# Side-chain changes in a nanobody against a phosphotyrosine protein phosphatase I domain-containing protein

The site posed a mixed chemical problem: a binder had to cover aromatic side chains while accommodating positive charges and the polar backbone of neighbouring loops. The target was a phosphotyrosine protein phosphatase I domain-containing protein from unclassified Deltaproteobacteria, possibly a single domain of it, and the binder was a nanobody (VHH). All structures and binding effects described here were computed, not measured.

Target sequence: MKKVIFLCLGNSCRSQMAEAFAKMYGKGIIEAYSAGARPAGYVHSHTVTVMNEVGVNLGGHTSKPIDRNFLEQMDWVVTMTRESRAVVSSLPSHIHCVHWDVDDPVFVFGKEERVLQAFRLTRDHIKKKVLALIEDIKQRD

Starting nanobody: EVQLVESGGGLVQAGESLRLSCAASGSTFNLRDPGWYRQPPGKQREGVAAILFTGTILYAESVKGRFAISKANAKNTVYLQMNSLRPEDTAVYYCKVMKGSKTYWGQGTQVTVSS

The predicted pose of the binder on its target:
């Protein structure tokens, strides 16, 4: 199995979604993890809500800081935040490093339905990215 | 535990200003993401303004340019300055903070804006 870590800013939304989808759709292929460059200290309630809508339970998930030694044990590092650039660029060259340009829905504010829709769009975008990553990993074997 | 107490609500005329305060007490170390939310009559609670853990300030589109959120960390207090009030701003206003994975809400303060 390939060790894959997903990095975002707060580890409250995007990287949590990516970890969960990679665990679900990459079973037997990916050992998935996540962390944040500036951990929020919680998993966002809207992250939990929209993942539950598609049958994914985030029970036990936590917002965690990046651990450099743990990054060095990964086969793949996927980042969704510029704040992790310096740490990622310093990793050994055998680690596959990828950047995903995925909007952070935590910056959408106002009426509940508008906020939920932003989280749903991010969820669906990340699912597509994770499925494509699983196929890329399979083809490199 | 954390307790939040809102104050500063009341009845005002359209075009006037109010300043809301939310004082936090109890285990107030490392509170995050202070914000103001409101529940208009017969509607769901909605976000008004928040200060994210990054320092980024967010506003609902309907209040941009009229409302300003601020905080006084030494007093464990977050404020909402509400200018140019409109009847549609009538709501119960709540403050919210995060500590770890727990969300804490105040009991709310009524703001009523008459035409």
């Amino acid at each position: 199995m390939k060790k894959v870590i997903f990095l975002c800013l707060g580890n409250s939304c995007r990287s949590q979604m990516a970890e969960a989808f990679a665990k679900m759709y990459g079973k037997g292929i990916i050992e998935a993890y996540s962390a944040g460059a500036r951990p929020a200290g919680y998993v966002h309630s809207h992250t939990v809500t929209v993942m539950n809508e598609v049958g994914v339970n985030l029970g036990g998930h936590t917002s965690k800081p990046i651990d450099r030694n743990f990054l060095e044990q990964m086969d793949w590092v996927v980042t969704m935040t510029r704040e992790s650039r310096a740490v990622v660029s310093s990793l050994p060259s055998h680690i596959h490093c990828v950047h995903w340009d995925v909007d952070d829905p935590v910056f959408v504010f106002g009426k509940e339905e508008r906020v939920l829709q932003a989280f749903r769009l991010t969820r669906d975008h990340i699912k597509k990215k994770v499925l494509a990553l699983i196929e890329d990993i399979k083809q490199r074997d | 535990e954390v307790q939040l107490v809102e104050s500063g609500g009341g009845l005002v005329q359209a075009g006037e200003s109010l300043r809301l305060s939310c004082a936090a007490s109890g285990s107030t170390f490392n509170l995050r993401d202070p914000g103001w939310y409101r529940q208009p009559p017969g509607k769901q609670r909605e976000g008004v303004a928040a200060i994210l853990f990054t320092g980024t300030i967010l506003y609902a589109e309907s209040v941009k340019g009229r409302f300003a959120i601020s905080k006084a960390n030494a007093k464990n207090t977050v404020y909402l300055q509400m200018n140019s009030l409109r009847p549609e701003d009538t709501a119960v206003y709540y403050c919210k903070v995060m500590k770890g994975s727990k969300t804490y809400w105040g009991q709310g303060t009524q703001v009523t804006v008459s035409s």

Residues were numbered sequentially, not by an antibody scheme. Each trial changed the best design so far, called the reference, and was compared with it.

## Trial 1: R32K

Binder Arg32, in CDR1, hydrogen-bonded to the backbone of target Pro39 and Ala40. With lysine, the modelled interaction was essentially unchanged, and arginine stayed. Lys32 kept the bond to Ala40, suggesting that another long, flexible donor could serve.

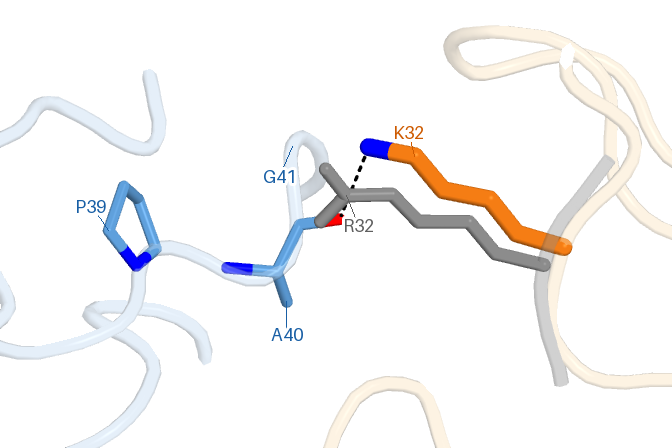
R32K beside target Pro39, Ala40 and Gly41, with the old side chain gray, the new one orange and target residues blue. Each close-up shows one of several predicted models, with close polar atoms joined by dashes; the text goes by what most predictions agree on, which may be fewer bonds.

## Trial 2: G100N

Binder Gly100, in CDR3, only grazed target Gly41 and Tyr42. The predicted effect of asparagine was neutral, so it was not kept. Asn100 found no lasting partner. Elsewhere, binder Arg32, Met98 and Ser101 gained contacts with target Tyr42, His44 and the Val43 backbone, respectively, without evident benefit.

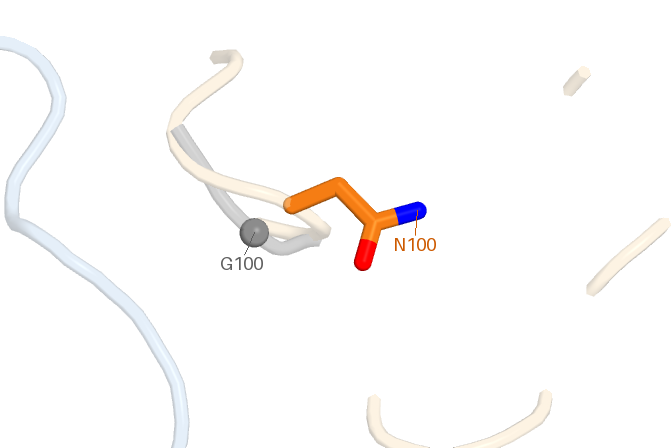
G100N, with the old binder laid onto the new pose and no target residue near enough to draw.

## Trial 3: A50F

Binder Ala50, in CDR2, lay against target Phe109. Phenylalanine was predicted to weaken binding greatly and was discarded. The complex could not be modelled reliably; the ring probably needed more room than this position offered.

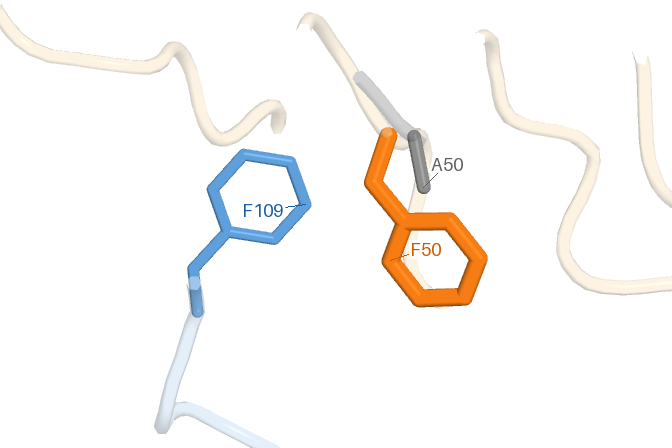
A50F with target Phe109.

## Trial 4: F53L

Binder Phe53, in CDR2, rested against target Gly10, Arg38 and Ala40. The leucine variant was expected to be a much weaker binder and was dropped. Its placement on the target was uncertain, but a smaller, branched side chain plausibly could not replace a broad, flat ring between these loops.

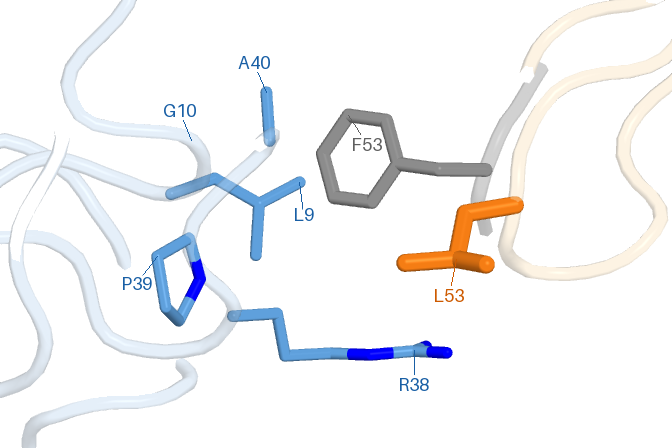
F53L, laid onto the earlier design's pose, with target Leu9, Gly10, Arg38, Pro39 and Ala40.

## Trial 5: T54E

Binder Thr54, in CDR2, touched target Arg38. Glutamate left predicted binding about the same, and threonine was retained. Glu54 still touched Arg38 and hydrogen-bonded to it through the binder's backbone. No salt bridge appeared, which may explain why the opposite charge brought no advantage.

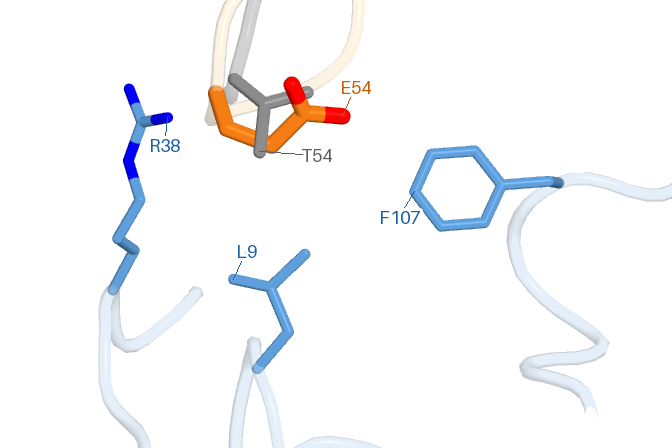
T54E with target Leu9, Arg38 and Phe107.

## Trial 6: M98I

Binder Met98, in CDR3, leaned on target Tyr42. With isoleucine the modelled interaction got stronger, and this variant became the reference. Ile98 had the same partner, so contacts alone did not explain the gain. A compact, less flexible side chain may have settled against the ring more readily.

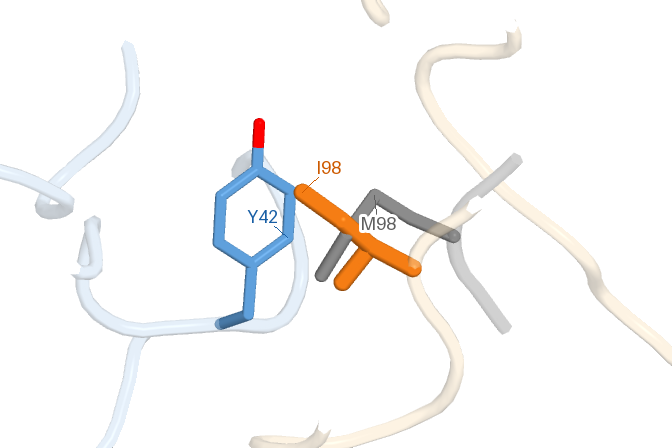
M98I with target Tyr42.

## Trial 7: F53W

In the new reference, binder Phe53 contacted target Gly10, Arg38, Pro39 and Ala40. Tryptophan was predicted to strengthen binding and was carried forward with Ile98. Trp53 lay against Gly10 and Ala40, reached target Leu9 and Val106, and hydrogen-bonded to the Arg38 backbone, although the Pro39 contact was lost. The indole probably helped by combining a wider nonpolar face with an NH donor, both of which phenylalanine and leucine lack.

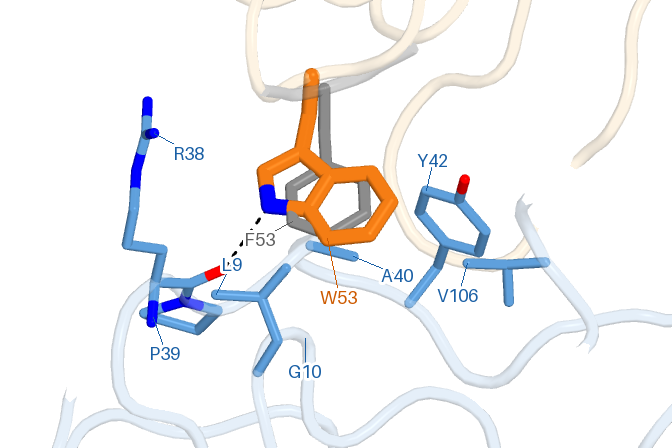
F53W with target Leu9, Gly10, Arg38, Pro39, Ala40, Tyr42 and Val106.

## Trial 8: L58F

Binder Leu58, in CDR2, sat against target Phe107 and Phe109. The predicted effect of phenylalanine was strongly negative, and leucine stayed. Phe58 touched the same rings, leaving the loss unexplained by contacts; its rigid, flat shape may have fitted them less well.

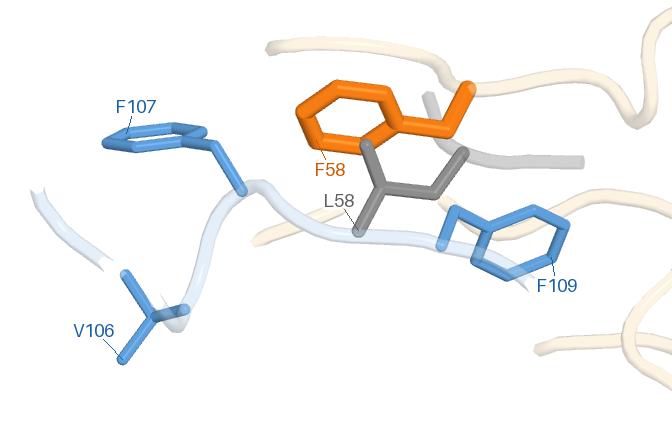
L58F with target Val106, Phe107 and Phe109.

## Trial 9: R32H

In the reference, binder Arg32 hydrogen-bonded to the backbone of target Ala40. Histidine made the modelled interaction weaker and was not adopted. His32 had no persistent target contact, although the backbone of binder Thr54 gained a hydrogen bond to target Arg38. Histidine probably lacked the reach of arginine and lysine.

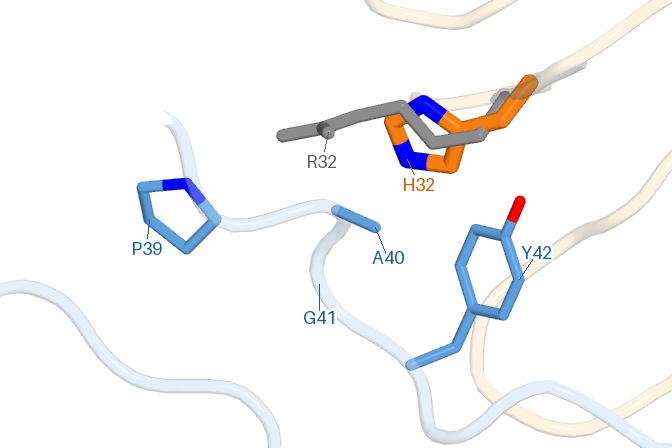
R32H with target Pro39, Ala40, Gly41 and Tyr42.

## Trial 10: T54F

Binder Thr54 still contacted target Arg38. The phenylalanine variant was expected to bind about as well, and the reference stood. Phe54 touched target Leu9, Arg38 and Phe107. However, binder Leu52 lost Phe107, and binder Trp53 lost Leu9 and Val106 while gaining target Pro39. The ring apparently took over its neighbours' contacts more than it added to them.

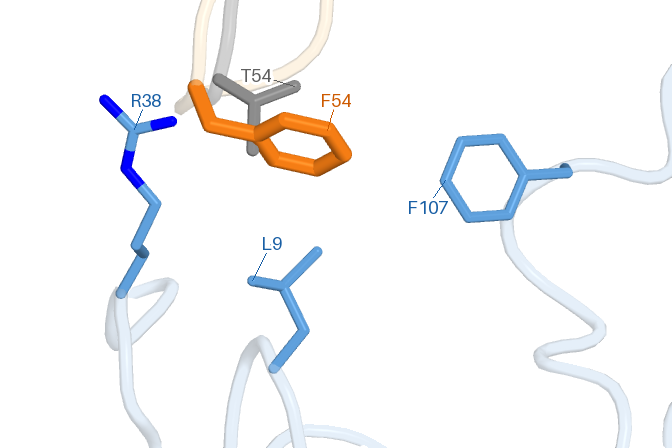
T54F with target Leu9, Arg38 and Phe107.

## Trial 11: L58R

Arginine replaced binder Leu58, which contacted target Phe107 and Phe109. Predicted binding weakened sharply, so the change was dropped. Arg58 touched Phe109 and hydrogen-bonded to the Phe107 backbone. That bond likely could not compensate for losing leucine's nonpolar fit and placing a charge beside the rings.

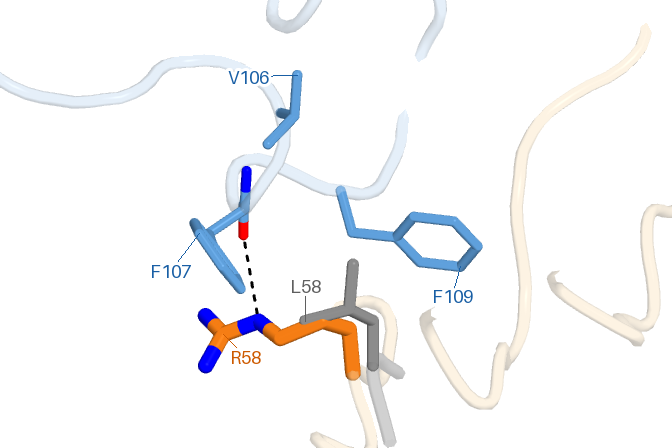
L58R with target Val106, Phe107 and Phe109.

## Trial 12: I98W

Binder Ile98 rested on target Tyr42. The predicted effect of tryptophan was negative, and isoleucine was kept. Trp98 also met Tyr42 but gained no partner, consistent with a position where compact shape mattered more than surface area.

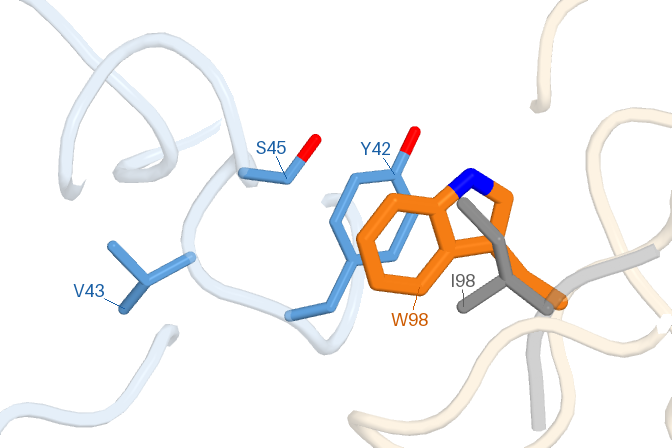
I98W with target Tyr42, Val43 and Ser45.

## Trial 13: A50S

Serine replaced binder Ala50, next to target Phe109. The modelled interaction was about as strong as before, and alanine remained. Ser50 preserved the contact, presumably because it was small enough for the available space.

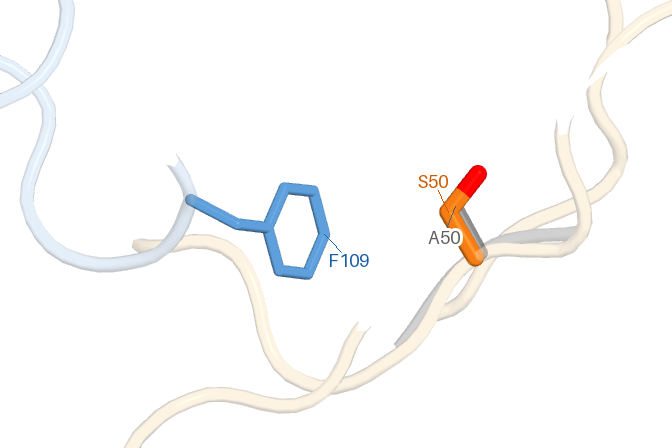
A50S with target Phe109.

## Trial 14: L58G

This change removed the side chain of binder Leu58 from beside target Phe107 and Phe109. A much weaker binder was expected, and glycine was rejected. Gly58 only brushed Phe109. Binder Asp33 lost its nonpolar contact with target Tyr42, and binder Tyr37 lost Phe109, while binder Thr54 gained contact with target Leu9 and a backbone hydrogen bond to target Arg38. Leucine thus appeared to help seat the wider interface.

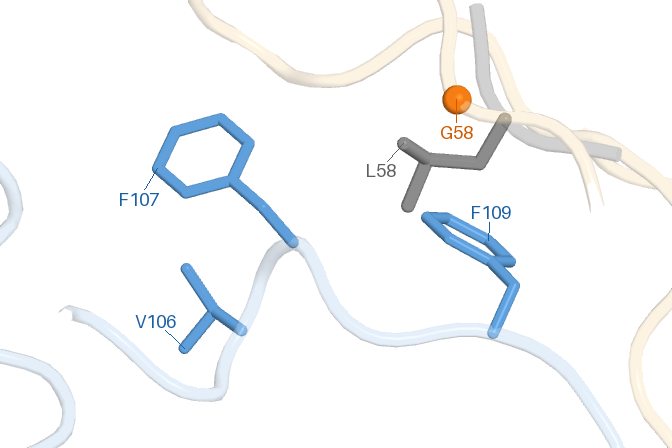
L58G with target Val106, Phe107 and Phe109.

## Trial 15: A50P

Binder Ala50, in contact with target Phe109, became proline. The predicted effect was strongly negative, and the change was discarded. No dependable binding arrangement emerged. Unlike alanine and serine, proline lacks a backbone NH and restricts the chain, so it may have distorted the strand facing Phe109.

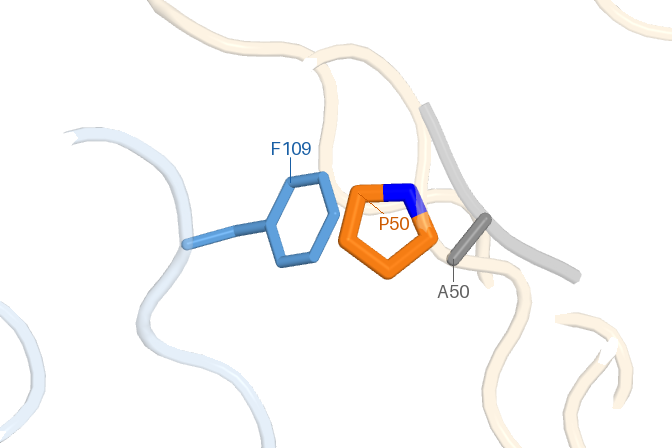
A50P, laid onto the earlier design's pose, with target Phe109.

## Trial 16: L52D

Binder Leu52, in CDR2, lay against target Phe107. Aspartate was predicted to weaken binding and was not kept. Asp52 scarcely reached the ring, and binder Thr56 also lost contact with it. A short, charged side chain was probably poor cover for this nonpolar surface.

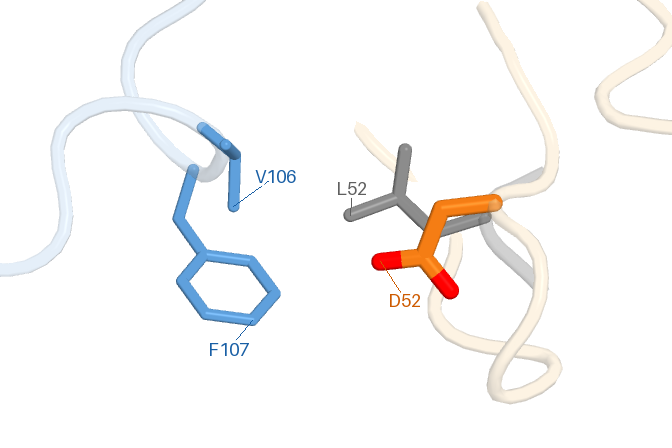
L52D with target Val106 and Phe107.

## Trial 17: Y59R

Binder Tyr59, in CDR2, made only glancing contact with target Phe109. Arginine had no appreciable predicted effect, and tyrosine stayed. Arg59 was equally peripheral, suggesting that this side chain contributed little to the interface.

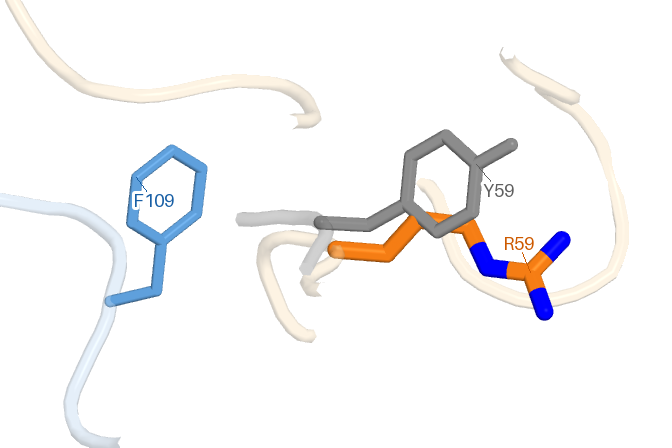
Y59R with target Phe109.

## Final design: M98I and F53W

The best design carried M98I and F53W. Its interface was modelled with confidence, and it was expected to be a much stronger binder than the starting nanobody.

Final sequence: EVQLVESGGGLVQAGESLRLSCAASGSTFNLRDPGWYRQPPGKQREGVAAILWTGTILYAESVKGRFAISKANAKNTVYLQMNSLRPEDTAVYYCKVIKGSKTYWGQGTQVTVSS

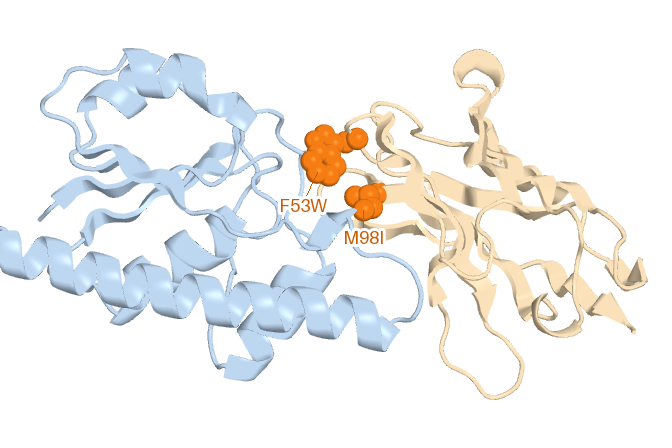
The final complex, with the target pale blue, the binder pale orange and side chains that differ from the start as orange spheres.

## What the predictions favored at this site

The predictions favored closely fitted nonpolar cover for target Phe107 and Phe109. Binder position 58 needed leucine among the residues tried, with aromatic, charged and absent side chains all very costly. Position 52 favored leucine over aspartate, and position 50 favored small alanine or serine, not phenylalanine or proline.

At the target loops, binder position 53 favored a large aromatic donor, tryptophan, spanning target Leu9, Gly10, Ala40 and Val106 and bonding to the Arg38 backbone. Position 98 favored compact isoleucine against target Tyr42, and position 32 a long donor, arginine or lysine, for the Ala40 backbone. Changes at binder positions 54, 59 and 100 made little predicted difference.

Other contacts went untested: binder Asp33 hydrogen-bonded to target Tyr42, and binder Thr56 touched Phe107. In the framework, Tyr37 and Glu46 met target Phe109 and Lys111, respectively, and Gly47 formed a backbone hydrogen bond with target Gly110.

Overall, the predictions favored side chains matched to the local shape. They argued against crowding or exposing the target's phenylalanines, placing charge at binder positions 52 or 58, or shrinking the ring at position 53.